Scientist: The target is hypoxanthine phosphoribosyltransferase: MADVAAVAREIVLPAPASTGHVAGTSVGGERLYALEAPDEVLFSAEAIQQQVRALAATLSADYADLRPILVGILRGSVAFMADLIRAISVPIEVDWLAISSYTGQSSSGVVRLLKDLDSDITERHLILIEDIVDTGLTINYVMRLLEARQPASLKLCALLNKPARRIADRPIDYVGFDVPDVFVVGYGLDYEQRYRNLPYVAALDPARLPS

The starting minibinder is: SEFSKERIEMIKEMYSLVIKLLEKEGDEKTKKRLEKAYKEFVESPYDEKLVEKINEIYIEILNKYN

A model of the two together, with the target as the first chain:
Amino acid sequence: MADVAAVAREIVLPAPASTGHVAGTSVGGERLYALEAPDEVLFSAEAIQQQVRALAATLSADYADLRPILVGILRGSVAFMADLIRAISVPIEVDWLAISSYTGQSSSGVVRLLKDLDSDITERHLILIEDIVDTGLTINYVMRLLEARQPASLKLCALLNKPARRIADRPIDYVGFDVPDVFVVGYGLDYEQRYRNLPYVAALDPARLPS
Amino acid sequence: SEFSKERIEMIKEMYSLVIKLLEKEGDEKTKKRLEKAYKEFVESPYDEKLVEKINEIYIEILNKYN
Repeated sequence: MADVAAVAREIVLPAPASTGHVAGTSVGGERLYALEAPDEVLFSAEAIQQQVRALAATLSADYADLRPILVGILRGSVAFMADLIRAISVPIEVDWLAISSYTGQSSSGVVRLLKDLDSDITERHLILIEDIVDTGLTINYVMRLLEARQPASLKLCALLNKPARRIADRPIDYVGFDVPDVFVVGYGLDYEQRYRNLPYVAALDPARLPS
Repeated sequence: SEFSKERIEMIKEMYSLVIKLLEKEGDEKTKKRLEKAYKEFVESPYDEKLVEKINEIYIEILNKYN
């Protein structure tokens, strides 16, 4: 348990831990953050915010006068959605889906919706907002489910694209960044609920973390 | 019943995709389990217990490889 009393949330920054060692120096909470820090920063907070602004400008132009519904899949897309919608310059609506990752009992389809949309999407323009698309299996299921409700259009916007893991061949209409085949955390992406609040995206090797 | 037919088609579509994933990962044990459950499902697609069984396997696979 890290007991660094002076640590605020904004101080939880990864060390540049790709070099990996600090010999003989002792600062209480700083060692704990160094031991828990993710590996290489892949996309800095500044790089992410620049790309979010660019995506927002593109969506604003493409959806002018369409009043799209932006649909996020909880929980990982929260940071991306929050920044994206504040940068979009046309009227929009926001809604959310929550999908069971494990329940032991499901009787309603391939996966279980914990929260379905509040909005009626018939003849509406929808944009699914994802933090990362890797296998594409979850997003393919969601798009199939929503297509059955006859929206006027349905498009996918992903902050991160991990094509090395792709199984389901769905186009991603708006992509922030391509990522290598490494485990990533930060900016909504987690490992065991940790790291979601980092303002950047970093690689992580879970085997290197203290138990 | 129209929801039931749609559900059956979604389970079949997911099957082909999940088999691709398991082949790519080399997980032959789970692949064989899924194939057996799928054969049972295809023979009785309105049996809710068989639907639940195959969905549990899908969730397990998505959790393992996602």

Colleague: Every structure and outcome here is predicted, and nothing comes from measurement.

Scientist: The first trial mutates binder isoleucine 59 to alanine. In helix 3, the isoleucine rests against target loop residues Ser101 and Tyr102. What happens?

Colleague: Predicted binding is greatly improved, and this becomes the working design. Ala59 keeps the Tyr102 contact, while binder Asn55 trades its hydrogen bond to the target's Gly109 backbone for packing. The smaller side chain probably lets the helix settle against the loop.

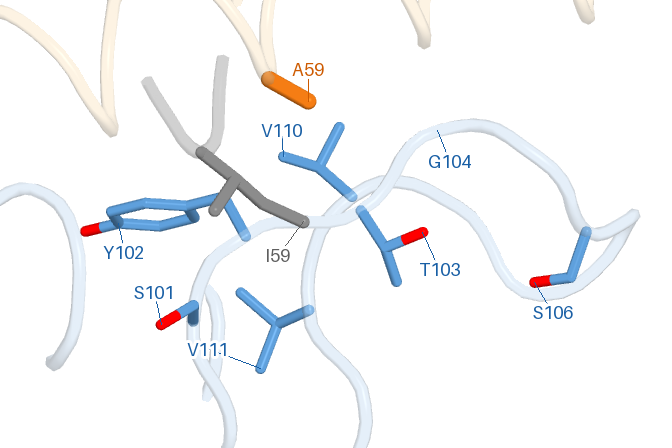
Isoleucine 59 to alanine near target Ser101 and Tyr102, with the old side chain gray, the new one orange and target residues blue. These views use one predicted model apiece and draw its polar contacts as dashes; some don't hold up in repeat predictions, and the text doesn't count them.

Scientist: What about glutamate 25 to tyrosine with glutamate 56 to aspartate? Glu25 in helix 1 grazes target Arg165, and Glu56 in helix 3 lies against target Gly104 and Gln105.

Colleague: The pair underperforms in silico and is dropped. Tyr25 hydrogen-bonds to Arg165, but Asp56 only brushes target Tyr102 and Gly104. Lost packing from the shorter acid may outweigh the new bond.

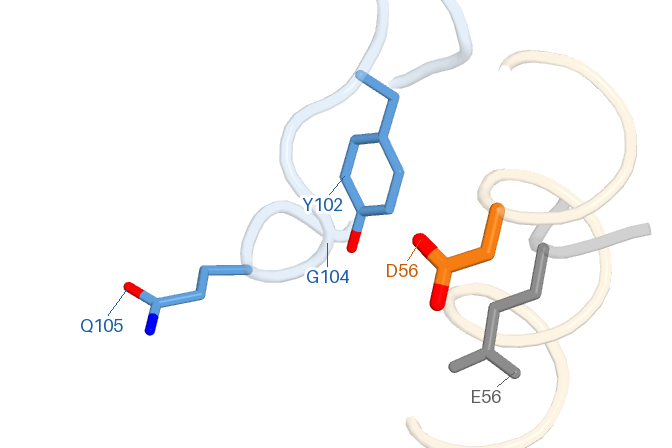
Glutamate 56 to aspartate, with target Tyr102, Gly104 and Gln105.

Scientist: And lysine 24 to glutamine with leucine 62 to methionine? Lys24 in helix 1 hydrogen-bonds to the target's Ala164 backbone, and Leu62 in helix 3 touches target Leu137.

Colleague: They are predicted to be neutral, so the working design stays. Gln24 loses the hydrogen bond, while Met62 reaches target Tyr102 as well as Leu137. The effects may cancel, or both may be small.

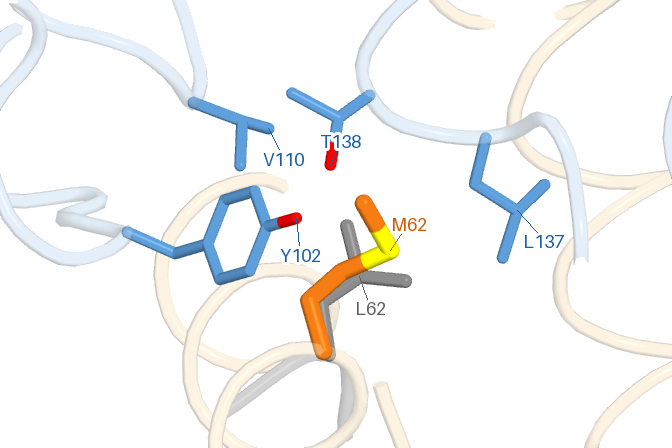
Leucine 62 to methionine, with target Tyr102 and Leu137.

Scientist: How does glutamate 9 to tyrosine fare with tyrosine 58 to tryptophan? Glu9 in helix 1 hardly reaches target Arg144, and Tyr58 in helix 3 leans on target Val110.

Colleague: Predicted binding is reduced, and neither is kept. Tyr9 stays marginal, Trp58 moves to target Val111, and binder Asn55 and Glu56 lose packing against target Gly109 and Gly104. The bulky indole may unsettle the fit along that loop.

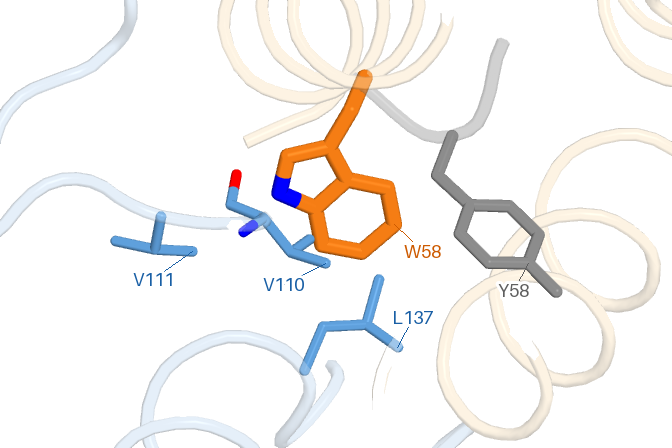
Tyrosine 58 to tryptophan, with target Val110, Val111 and Leu137.

Scientist: Binder Arg33 in helix 2 has no lasting target contact. What does arginine 33 to lysine do?

Colleague: It is predicted to be tolerated, with no gain, and is not adopted. Lys33 also stays off the target and preserves the charge, which likely explains the result.

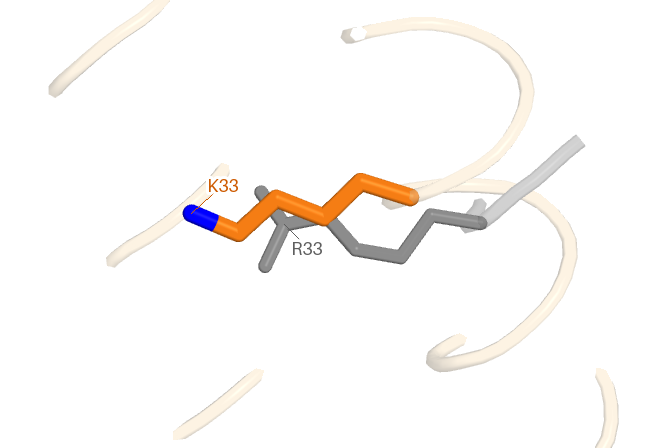
Arginine 33 to lysine, with no target residue near enough to draw.

Scientist: Take lysine 24 to arginine with glutamate 25 to serine. Lys24 still bonds to the target's Ala164 backbone, and Glu25 skims target Arg165.

Colleague: This variant is superior by the score and becomes the working design. Arg24 hydrogen-bonds to the backbone of target Arg165 and Arg166 and lies against Arg165 and Ile167, while Ser25 makes no stable contact. Arginine's several hydrogen-bond donors may suit this backbone despite Arg165's nearby positive charge, though the trial cannot separate the two mutations.

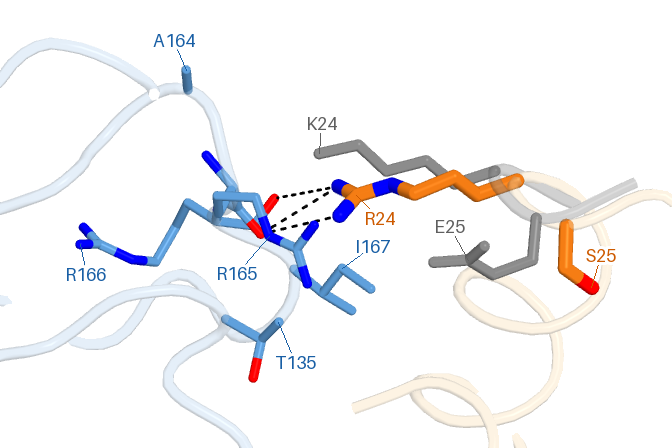
Lysine 24 to arginine and glutamate 25 to serine, with target Ala164, Arg165, Arg166 and Ile167.

Scientist: What of tyrosine 15 to histidine with asparagine 55 to leucine? Tyr15 in helix 1 has no regular target partner, and Asn55 in helix 3 sits against target Gly109 and Val110.

Colleague: The combination is predicted to be deleterious and is set aside. His15 remains unengaged, and Leu55 touches target Gly104 and Gly109 but leaves Val110. A branched hydrocarbon may fit this backbone-rich surface poorly, or His15 may affect the binder's fold.

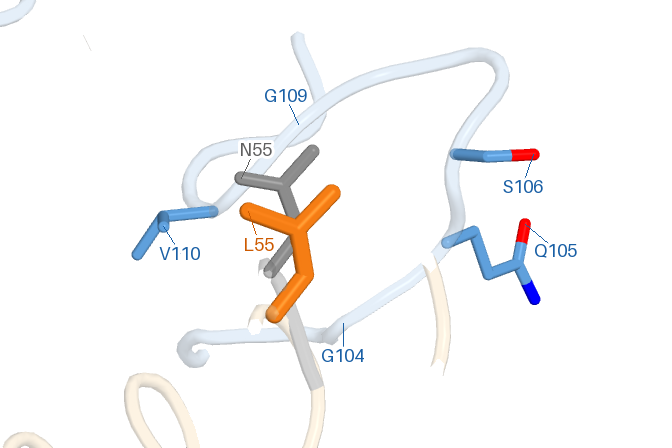
Asparagine 55 to leucine, with target Gly104, Gly109 and Val110.

Scientist: And glutamate 6 to leucine with tyrosine 58 to phenylalanine? Glu6 in helix 1 just brushes target Ala148, and Tyr58 rests on target Val110.

Colleague: Together they are predicted to be advantageous, and both join the working design. Leu6 lightly touches target Arg144 and Ala148, Phe58 stays on Val110, and binder Glu56 regains a contact with target Gly104. A ring without the hydroxyl may suit the nonpolar valine, but either mutation could be responsible.

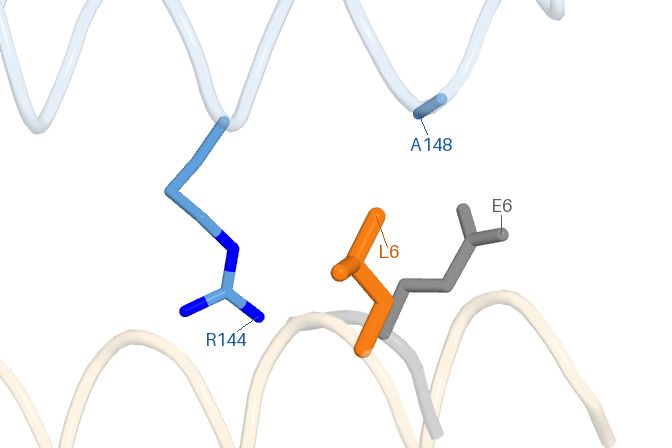
Glutamate 6 to leucine, with target Arg144 and Ala148.

Scientist: Consider leucine 21 to proline with asparagine 66 to aspartate. Leu21 in helix 1 contacts target Ile167. The terminal Asn66 hydrogen-bonds to target Tyr102, Thr135 and Thr138 and touches Leu137.

Colleague: That variant is inferior by the score and is discarded. Pro21 still touches Ile167, but binder Leu17 and Lys20 no longer do, perhaps because proline distorts the helix. Asp66 loses the Tyr102 bond and brings a negative charge near target Asp134, so repulsion may contribute.

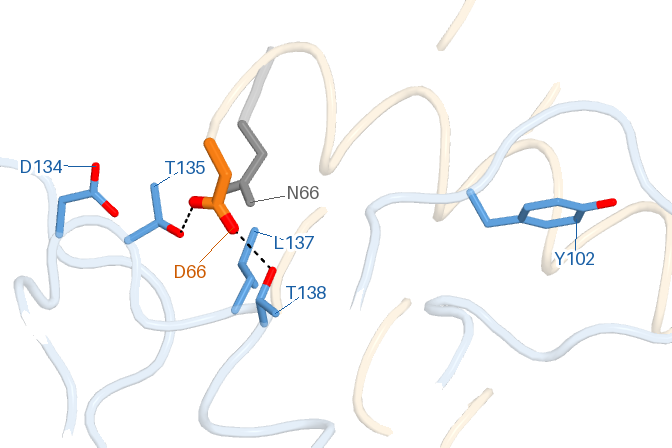
Asparagine 66 to aspartate, with target Tyr102, Asp134, Thr135 and Thr138.

Scientist: How about lysine 20 to leucine with asparagine 55 to glutamate? Lys20 in helix 1 lies along target Ile167, and Asn55 meets target Gly109 and Val110.

Colleague: Predicted binding is essentially unchanged, and neither is carried forward. Both new side chains keep the same partners, which may be enough, although helix 3 loses contacts with target Gly104 and Ser107.

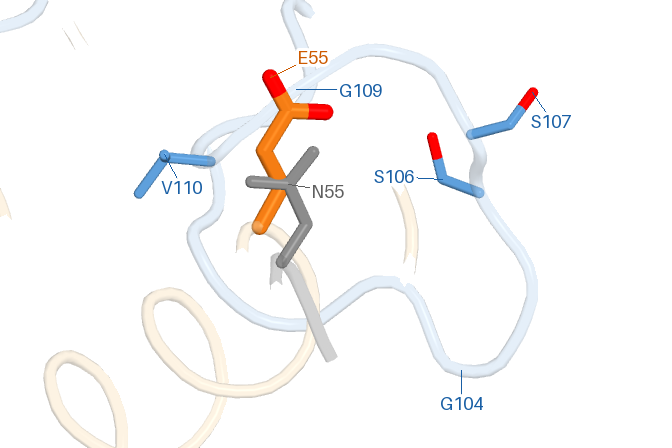
Asparagine 55 to glutamate, with target Gly109 and Val110.

Scientist: What follows from leucine 6 to alanine with alanine 59 to leucine? Leu6 grazes target Arg144 and Ala148, and Ala59 now sits against target Tyr102 and Thr103.

Colleague: The pair is predicted to be severely damaging, so the working design stands. Ala6 loses touch with the target, Leu59 meets target Ser101 instead, and the binder shifts, losing the salt bridge from its Glu9 to Arg144. Since isoleucine also fares far worse than alanine at 59, crowding there is the likely cause.

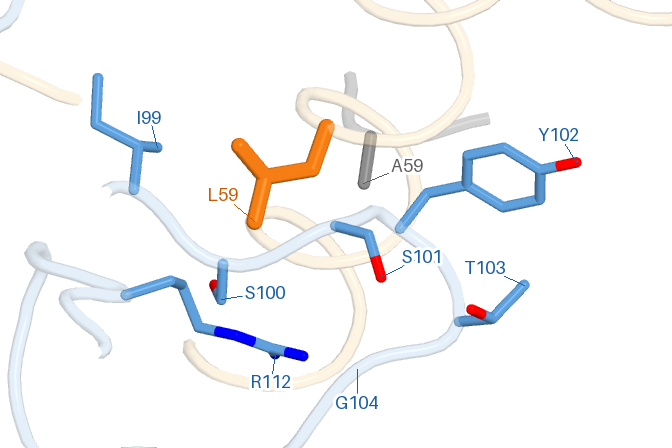
Alanine 59 to leucine, with target Ser101, Tyr102 and Thr103.

Scientist: And arginine 7 to glycine with asparagine 63 to leucine? Arg7 in helix 1 scarcely contacts target Ser107. Asn63 in helix 3 lies against target Tyr102 and hydrogen-bonds to its backbone.

Colleague: This design underperforms in silico and is not retained. Gly7 has no lasting contact, and Leu63 only skims target Ser101. Leucine's side chain cannot supply the hydrogen bond, and glycine may loosen the helix, so either could account for the decline.

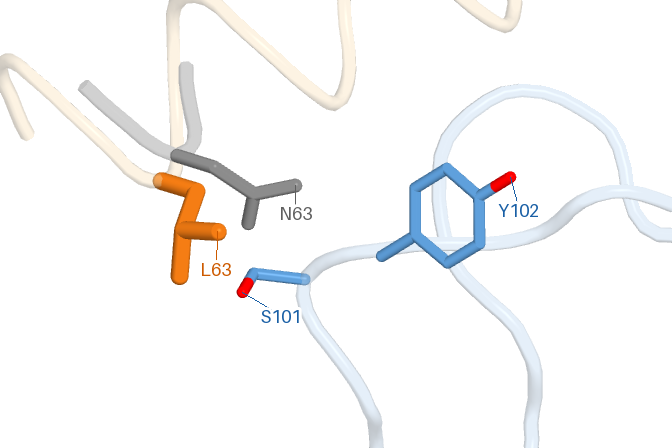
Asparagine 63 to leucine, with target Ser101 and Tyr102.

Scientist: What does asparagine 66 to tyrosine do alone, given the asparagine's bonds to target Tyr102, Thr135 and Thr138?

Colleague: It is predicted to be deleterious, and Asn66 stays. Tyr66 rests against Tyr102 but makes none of those bonds. A compact amide apparently suits this polar site better than a large ring.

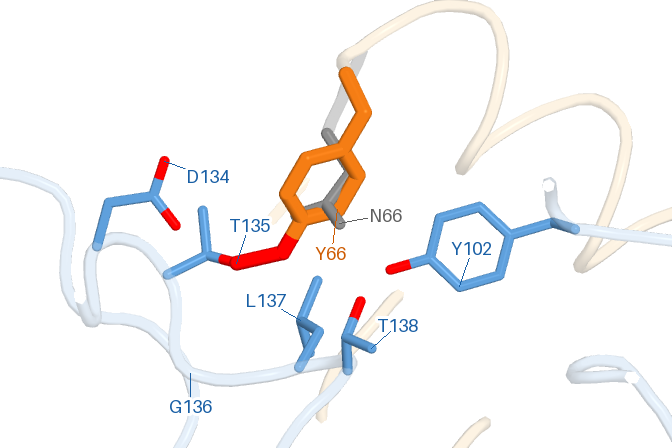
Asparagine 66 to tyrosine, with target Tyr102, Thr135 and Thr138.

Scientist: Then leucine 21 to methionine with glutamate 48 to aspartate? Leu21 touches target Ile167, and Glu48 in helix 3 hydrogen-bonds to target Ser107.

Colleague: The result is about level by the score, so neither is adopted. Met21 adds contacts with target Thr135 and Leu137, while Asp48 touches Ser107 without the bond and binder Phe58 leaves target Val110. Gains and losses plausibly balance.

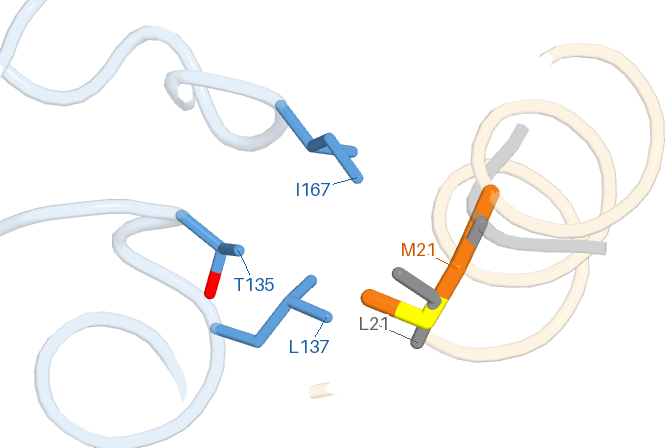
Leucine 21 to methionine, with target Thr135, Leu137 and Ile167.

Scientist: What about glutamate 52 to leucine? In helix 3, the glutamate lies against target Ser106 and Ser107.

Colleague: It is predicted to be neutral, and Glu52 remains. Leu52 meets the same serines, suggesting that charge matters little here.

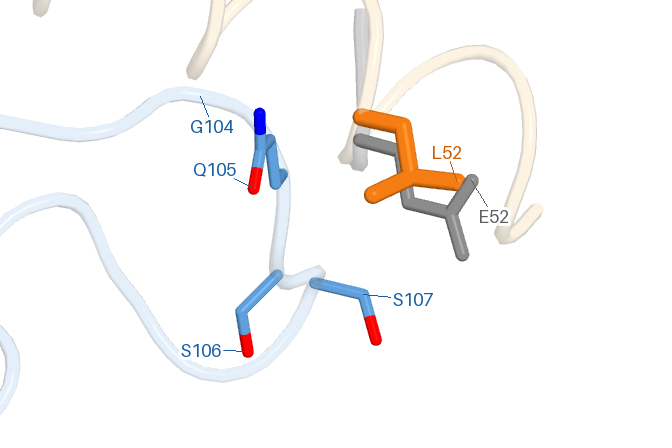
Glutamate 52 to leucine, with target Ser106 and Ser107.

Scientist: Which design ranks highest overall?

Colleague: The working design, which far outperforms the start in silico and has a confidently predicted interface. It carries glutamate 6 to leucine, lysine 24 to arginine, glutamate 25 to serine, tyrosine 58 to phenylalanine and isoleucine 59 to alanine.

Its sequence is: SEFSKLRIEMIKEMYSLVIKLLERSGDEKTKKRLEKAYKEFVESPYDEKLVEKINEIFAEILNKYN

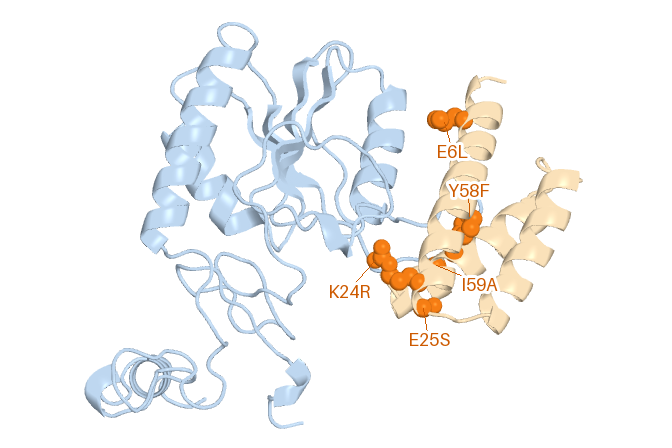
The final complex, with the target pale blue, the binder pale orange and side chains that differ from the start as orange spheres.

Scientist: What does this target want from a binder?

Colleague: The predictions most clearly favor a small side chain at binder position 59, against target Tyr102 and Thr103. Nearby, they favor neutral amides: Asn66 for target Tyr102, Thr135 and Thr138, and probably Asn63 for the Tyr102 backbone. Binder Phe58 and Leu62 supply nonpolar cover for target Val110 and Leu137.

In the modelled helix 1, hydrophobic Met10 and Met14 meet target Tyr141, Leu17 and Leu21 meet target Ile167, and acidic Glu9 and Glu13 pair with target Arg144, though most of these positions go unvaried. Binder Arg24 donates a hydrogen bond to the target's Arg165 backbone. Support for Arg24 and Phe58 comes only from paired mutations.

Binder positions 33 and 52 tolerate the substitutions tried. The predictions disfavor bulk at 59 and tyrosine at 66. Less certainly, because they come in pairs, they also disfavor tryptophan at 58, aspartate at 56 or 66, leucine at 55 or 63, and proline or glycine within helix 1.